Our target is a flavodoxin family protein from Oscillibacter, or possibly one domain of it. The site is a largely nonpolar helical stretch and its flanking loops, with lysines and arginines around the edges.

Here is the target: MMKPLIVYYSFEGNTRYAALLLADALNADLLELEPVKDYPRGKASKYVFGGAAASLSAAPELKPYVFEAERYDLVILGSPVWAGRTAPPLNSFLKAHDLHQSRVAAFACSTSGNAARLLSGLEEKVGHLEATASFLDPASHQEDAKKEAARFAAELLHG

And here is our starting minibinder: SFDEEDKKELIEALEFILDLEDEIDLDDPEDQEEKLDAFFDGISLMFAALNDELLERFKEFRKSVKENPNLDFEEKLKEIFSFIREIKDELESQ

Co-folded model of the target and the binder:
């Protein structure tokens, strides 16, 4: 049985919900990335993170965390889709840690269901993704989220 | 309409955008034109949602940058951040 680590960023809970489903299904550990500067929470917030930060592939300073890659057989990256791209805290993690020699998988959460650009970009950064998952608003579509989580977990356990 | 709470939220957003200048890798040439277009598009959507007058000013500004063949990627970004700071300063003075 492999021991995965799920490394993710979540803004309003959708990505965290998906991460918790996967952690339960895979018996995985969780590492939530937290930027030092919180993104704003008003009407304009989506334009800051989606319309500027993600568009420019920003890499903010993160609060301290512990990442011991040798403890894990697989790293699973999780992000909301912002302007078709990864959320900036995940960019910061990927700049700090070279995953080219690691087994890597990924999932993304969006309001549109379109994660193709994000997942393709992650594969370029890490070299290869063993599996991917896409969640449409998983905290609000929990039955669909559970089905996708089970499919993704089965692929990782049996693929 | 654009009330005092909308103004406060816009100012906060503009300040956060201005902070991004320190988070961008200017030495990475990959996808620069696409990044710039997405950045312009995102700012346009922000103004469209919050203030039509600022949207129109931004459209004129975007056209002036696009029509200037002598600006490279870093110079275009500096122009955008300068425009954003001007708008923020104007809003704060009201």
């Amino acid at each position: 049985m492999m021991k995965p680590l799920i490394v993710y960023y979540s803004f309003e809970g959708n990505t965290r919900y998906a991460a918790l489903l996967l952690a339960d299904a895979l018996n995985a550990d969780l590492l939530e990335l937290e930027p030092v500067k919180d993104y704003p929470r008003g009407k304009a917030s989506k334009y800051v993170f989606g319309g500027a930060a993600a568009s420019l592939s920003a890499a903010p300073e993160l609060k301290p965390y512990v990442f011991e890659a040798e403890r894990y057989d697989l790293v699973i990256l999780g992000s909301p889709v912002w302007a078709g791209r990864t959320a900036p805290p995940l960019n910061s993690f990927l700049k700090a840690h070279d995953l080219h020699q690691s087994r890597v998988a990924a999932f993304a959460c969006s309001t549109s269901g379109n994660a193709a650009r994000l997942l393709s970009g992650l594969e370029e950064k890490v070299g290869h993704l063993e599996a991917t998952a896409s969640f449409l608003d998983p905290a609000s579509h929990q039955e669909d989220a559970k089905k996708e989580a089970a499919r993704f977990a089965a692929e990782l356990l049996h693929g | 309409s654009f009330d005092e709470e909308d103004k406060k939220e816009l100012i906060e957003a503009l300040e956060f955008i201005l902070d991004l200048e320190d988070e961008i890798d200017l030495d990475d040439p990959e996808d620069q034109e696409e990044k710039l277009d997405a950045f312009f598009d995102g700012i346009s959507l922000m103004f469209a949602a919050l203030n039509d007058e600022l949207l129109e000013r931004f459209k004129e500004f975007r056209k002036s940058v696009k029509e200037n063949p002598n600006l490279d990627f870093e110079e275009k970004l500096k122009e955008i951040f300068s425009f954003i700071r001007e708008i923020k300063d104007e809003l704060e003075s009201q």

Every structure and binding effect we discuss is computed, not measured. Mutations are always in the binder, and each design builds on the running best.

## Design 1

We begin with D to T at position 3, in a loop, and F to Y at position 73, in helix 4. Neither original residue keeps contact with the target. The predicted effect on binding is favorable, so we keep both.

T3 makes no lasting contact, Y73 grazes target L56, and binder I24 now rests against target A58. These small changes don't clearly explain the gain.

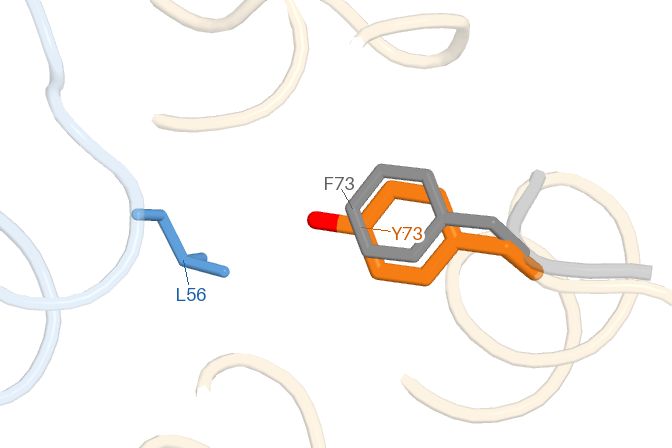
F to Y at position 73 beside target L56, with the old side chain gray, the new one orange and the target blue. Throughout, dashed lines are the polar contacts of just the one model drawn; a bond that most other predictions lack is treated as absent in the text.

## Design 2

In helix 1, we try E to M at position 12 and F to G at position 16. E12 brushes target P40 and F49, while F16 packs against both and Y39. With these mutations, binding should weaken sharply.

Neither replacement holds a contact. Glycine removes the side chain and tends to destabilize helices, a plausible cause, though M12 may contribute.

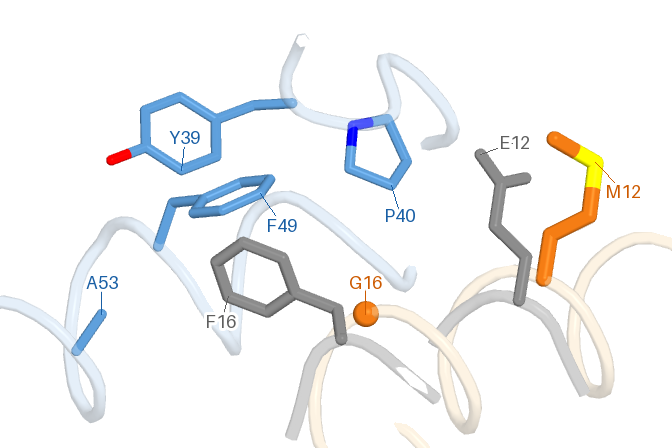
E to M at position 12 and F to G at position 16, with target Y39, P40, F49 and A53.

## Design 3

Next come E to Y at position 12 and, in helix 2, A to T at position 38 and I to F at position 43. The originals lightly touch target P40 and F49, S55, and V48, respectively. Affinity is estimated to be far below the running best's.

Y12 hydrogen-bonds to target D38's backbone and T38 meets target S55, but F43 has no steady partner. Binder L20 and E23 each lose a packing contact, so the added bulk may shift the binder.

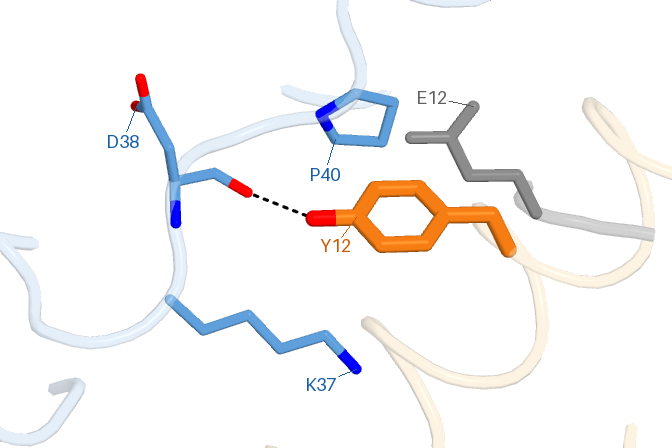
E to Y at position 12, with target K37, D38 and P40.

## Design 4

Now take L to H at position 20, E to S at position 34 and L to S at position 45. In helix 1, L20 covers target A52 and A53; in helix 2, E34 forms a salt bridge with target R117 and L45 skims target V48. So mutated, the binder is predicted to bind less strongly.

H20 trades target A52 for A58, S34 loses the bridge, and S45 still skims. Both the lost charge pair and a polar ring over alanines could hurt.

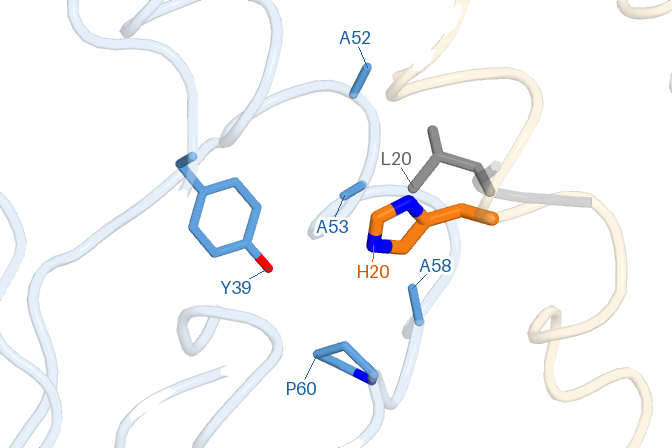
L to H at position 20, with target A52, A53 and A58.

## Design 5

Helix 2 receives K to R at position 35 and A to I at position 49. K35 lightly contacts target S55 through S57, as A49 does target K43 and A44. Relative to the running best, the modelled interaction is weaker.

I49 packs against target A44. R35 hydrogen-bonds to target S57 but presses against target R85, so repulsion between positive charges may outweigh the new contacts.

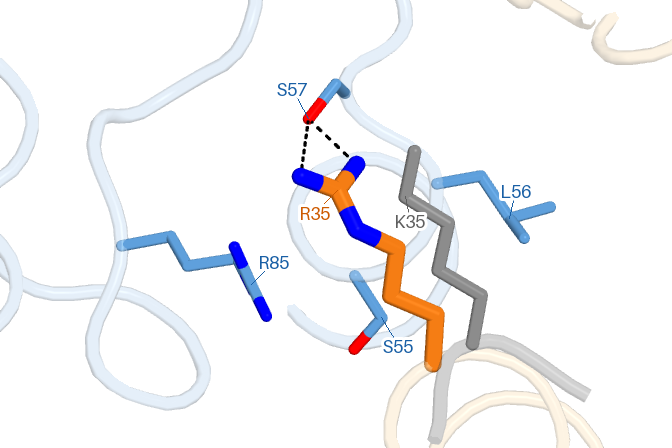
K to R at position 35, with target S55, L56, S57 and R85.

## Design 6

Consider E to Q at position 9, in helix 1, and F to Y at position 39, in helix 2. E9 lies against target G42 and K43, hydrogen-bonding to the latter's backbone; F39 covers target A52 and L56. This variant is predicted to be a worse binder than the running best.

Q9 loses the hydrogen bond, while Y39 keeps both partners. The cost could be that bond, or a hydroxyl in nonpolar surroundings.

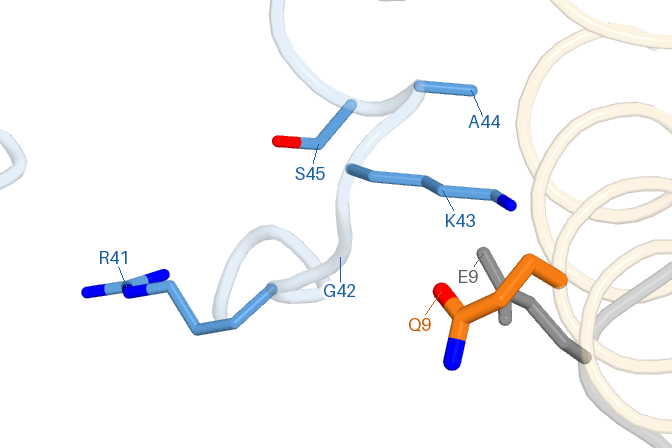
E to Q at position 9, with target R41 through S45.

## Design 7

Here we pair E to S at position 9 with A to L at position 13, one helical turn along. E9 contacts target G42 and K43, and A13 sits against target F49. The computed effect on binding is favorable, and both carry forward.

S9 lets go of the target, but L13 reaches target P40, A44, S45 and V48, and binder I17, A49 and L50 gain contacts. Leucine probably fills space that alanine leaves empty, though we can't separate the two mutations.

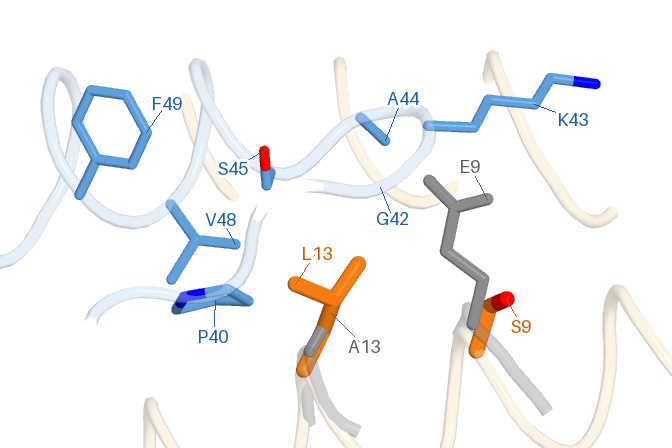
E to S at position 9 and A to L at position 13, with target P40, K43, A44, S45 and V48.

## Design 8

Along helix 2, we make A to G at position 38, G to S at position 42 and A to I at position 49. A38 grazes target G51 and S55, G42 grazes target Y47 and G51, and A49's backbone hydrogen-bonds to target K43. With these applied, binding should strengthen, giving us a new running best.

G38 only brushes target S55. S42 nestles against target G51 and A52, hydrogen-bonding to the latter's backbone, while I49 spans target K43, A44 and Y47. The helix likely fits more snugly. I49 also appears in design 5, which casts further suspicion on R35 there.

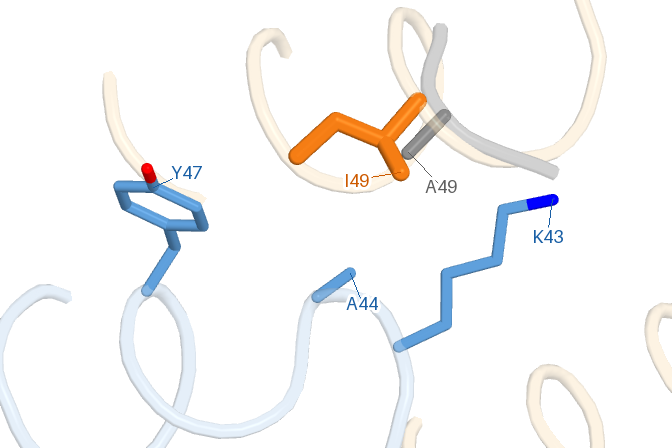
A to I at position 49, with target K43, A44 and Y47.

## Design 9

In helix 1, we swap isomers: L to I at position 13 and I to L at position 17. L13 contacts target P40, A44, S45 and V48, sharing the last with I17. Estimated affinity falls far below that of the running best.

Both replacements make only glancing contact, and binder F16 loses target V48 and A53. Size and greasiness are unchanged, so where the side chains branch seems to matter.

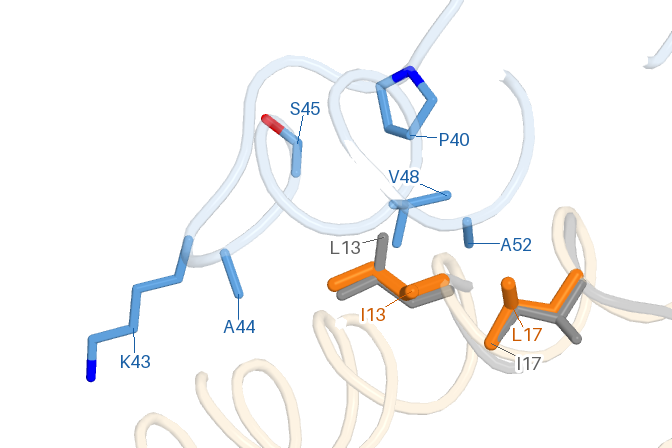
L to I at position 13 and I to L at position 17, with target P40, S45, V48 and A52.

## Design 10

We turn to F to D at position 16 and N to E at position 70. F16 spreads over target Y39, P40, V48, F49 and A53; N70, in a loop, has no steady partner. The binder is expected to bind about as strongly, so the running best stays.

E70 remains unengaged. D16 keeps target F49 and forms a salt bridge with target K37, which may offset the lost packing as glycine could not.

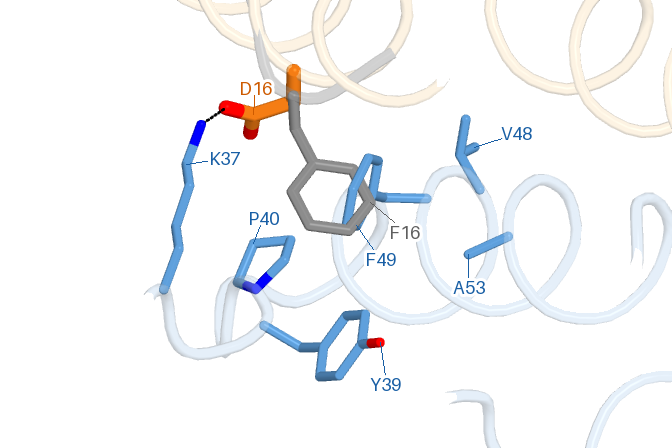
F to D at position 16, with target K37, Y39, P40 and F49.

## Design 11

Two loop residues change: I to Y at position 24 and D to E at position 31. I24 rests on target L56 and A58, and D31 pairs with target R85 and R117. The predicted interaction is neither clearly stronger nor weaker, and we keep neither.

Y24 retains only target L56, and E31 only target R85. New hydrogen bonds, including one between the backbones of binder D25 and target L56, may compensate.

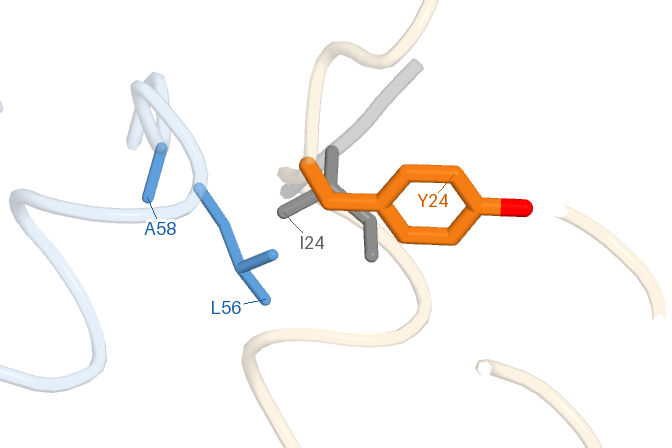
I to Y at position 24, with target L56 and A58.

## Design 12

Now F to D at position 16 joins I to V at position 24 and E to D at position 34. F16 covers the patch around target F49, I24 touches target L56 and A58, and E34 bridges target R85 and R117. This variant is modelled as about as good a binder as the running best, which stands.

The replacements keep target F49, L56 and R117, respectively. D16 has no salt bridge here, so that cannot fully explain its tolerance. Binder L20 reaches target F49 in both D16 designs, perhaps covering for the ring.

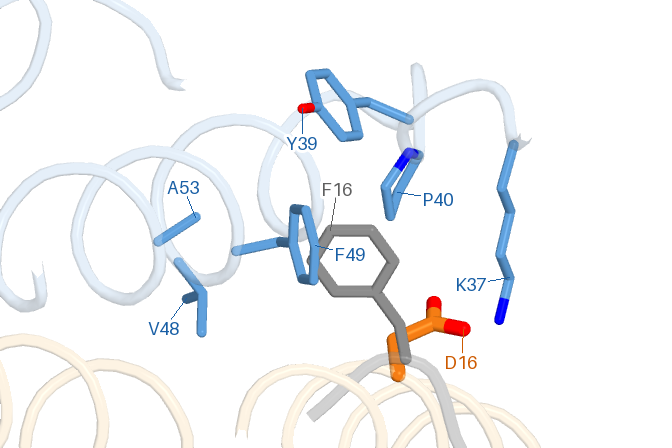
F to D at position 16, with target K37, V48, F49 and A53.

## Design 13

We combine S to E at position 9 with I to V at position 24 and E to D at position 34. S9 has no steady contact, I24 meets target L56 and A58, and E34 pairs with both target arginines. The predicted effect on binding is unfavorable.

E9 hydrogen-bonds to target S45, but binder L13 loses target P40 and A44. Since design 12 tolerates the other two mutations, glutamate disturbing the leucine's fit is the likeliest explanation.

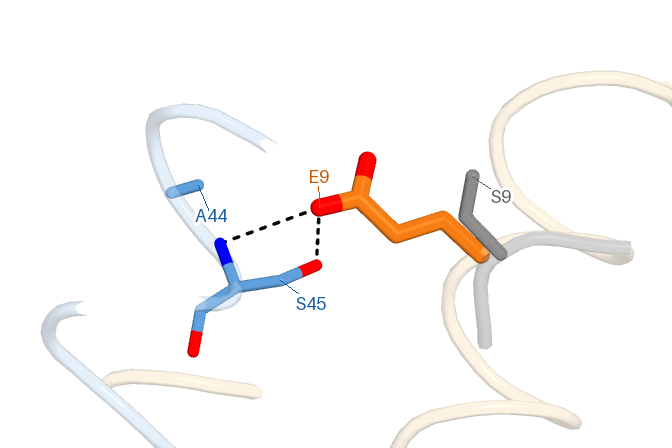
S to E at position 9, with target A44 and S45.

## Design 14

Take D to E at position 6, E to S at position 34 and L to M at position 77. D6, in helix 1, pairs with target K43, and E34 with target R85 and R117; L77, in helix 4, touches target L56. With these applied, binding should weaken.

M77 keeps its partner, but neither E6 nor S34 forms a salt bridge. Losing those charge pairs is the probable cost.

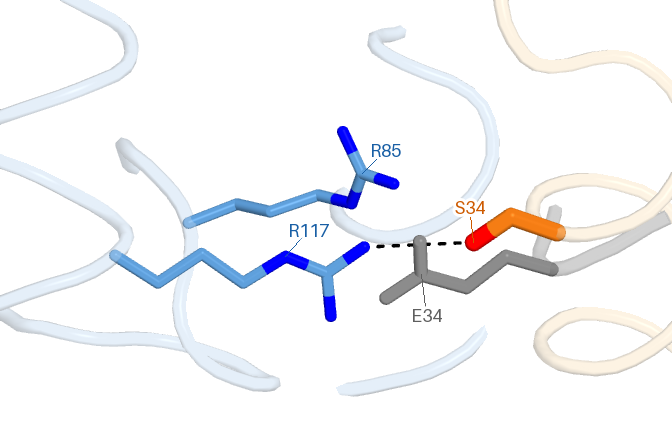
E to S at position 34, with target R85 and R117.

## Design 15

Next are I to V at position 24 and D to E at position 89. I24 lies against target L56 and A58, while D89, in helix 4, has no lasting contact. Affinity is estimated to be close to that of the running best, which we retain.

V24 keeps both partners and E89 gains none, so isoleucine's extra carbon appears dispensable.

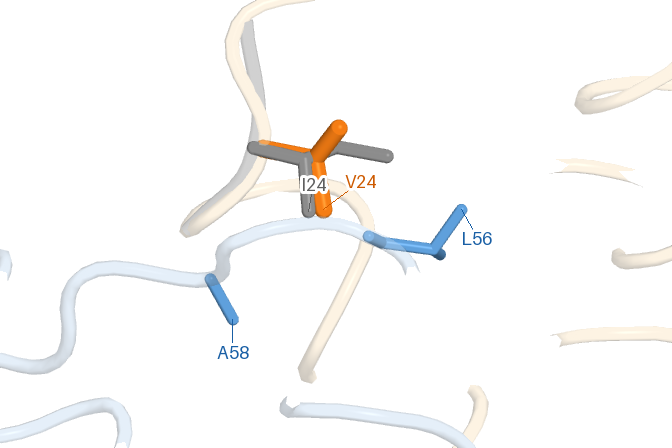
I to V at position 24, with target L56 and A58.

## Design 16

In helix 2, we try E to Y at position 34 and L to F at position 50. E34 bridges target R85 and R117, and L50 leans on target K43 and A44. Bearing these mutations, the binder is predicted to bind much less strongly.

Both rings keep the same neighbors, but tyrosine cannot replace the salt bridges. Lost charge, added bulk or both may be responsible.

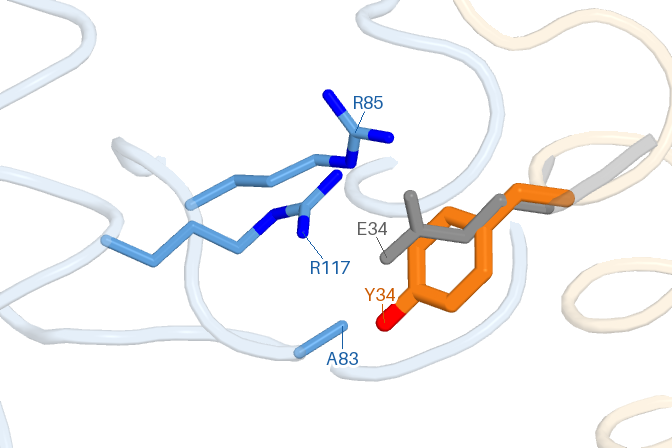
E to Y at position 34, with target A83, R85 and R117.

## What this target wants

Our overall best is design 8, which includes the mutations of designs 1 and 7. Its interface is confidently modelled, and it is predicted to bind far better than the start.

Here is its sequence: SFTEEDKKSLIELLEFILDLEDEIDLDDPEDQEEKLDGFFDSISLMFAILNDELLERFKEFRKSVKENPNLDYEEKLKEIFSFIREIKDELESQ

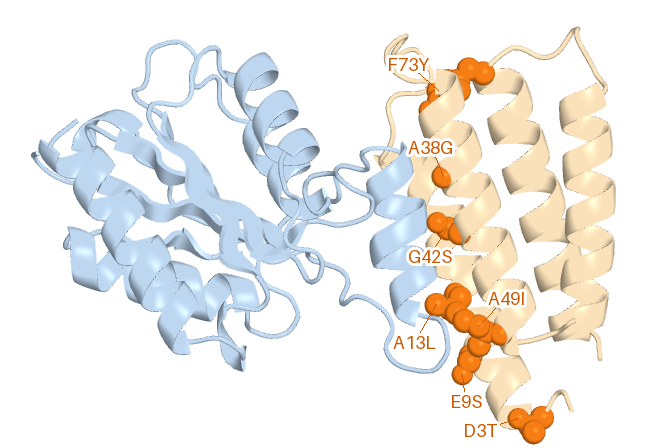
The whole complex, with the target pale blue, the binder pale orange and side chains that differ from the start as orange spheres.

The predictions favor a nonpolar face on helix 1, with binder L13, I17 and L20 covering target P40, V48, A52 and A53, and a small serine at position 9. On helix 2, they favor G38, S42 and I49 together, alongside nonpolar F39 and L50. At the rim, they favor an acid at position 34 facing target R85 and R117, while binder D6, D19 and D31 add further salt bridges.

Binder position 24 appears to accept valine or tyrosine, and position 16 aspartate, despite phenylalanine's broad packing. Because mutations come in groups, the warnings are tentative: the predictions disfavor swapping the isomers at 13 and 17, replacing E12, putting glycine at 16, histidine at 20 or arginine at 35, and removing the negative charge at 34.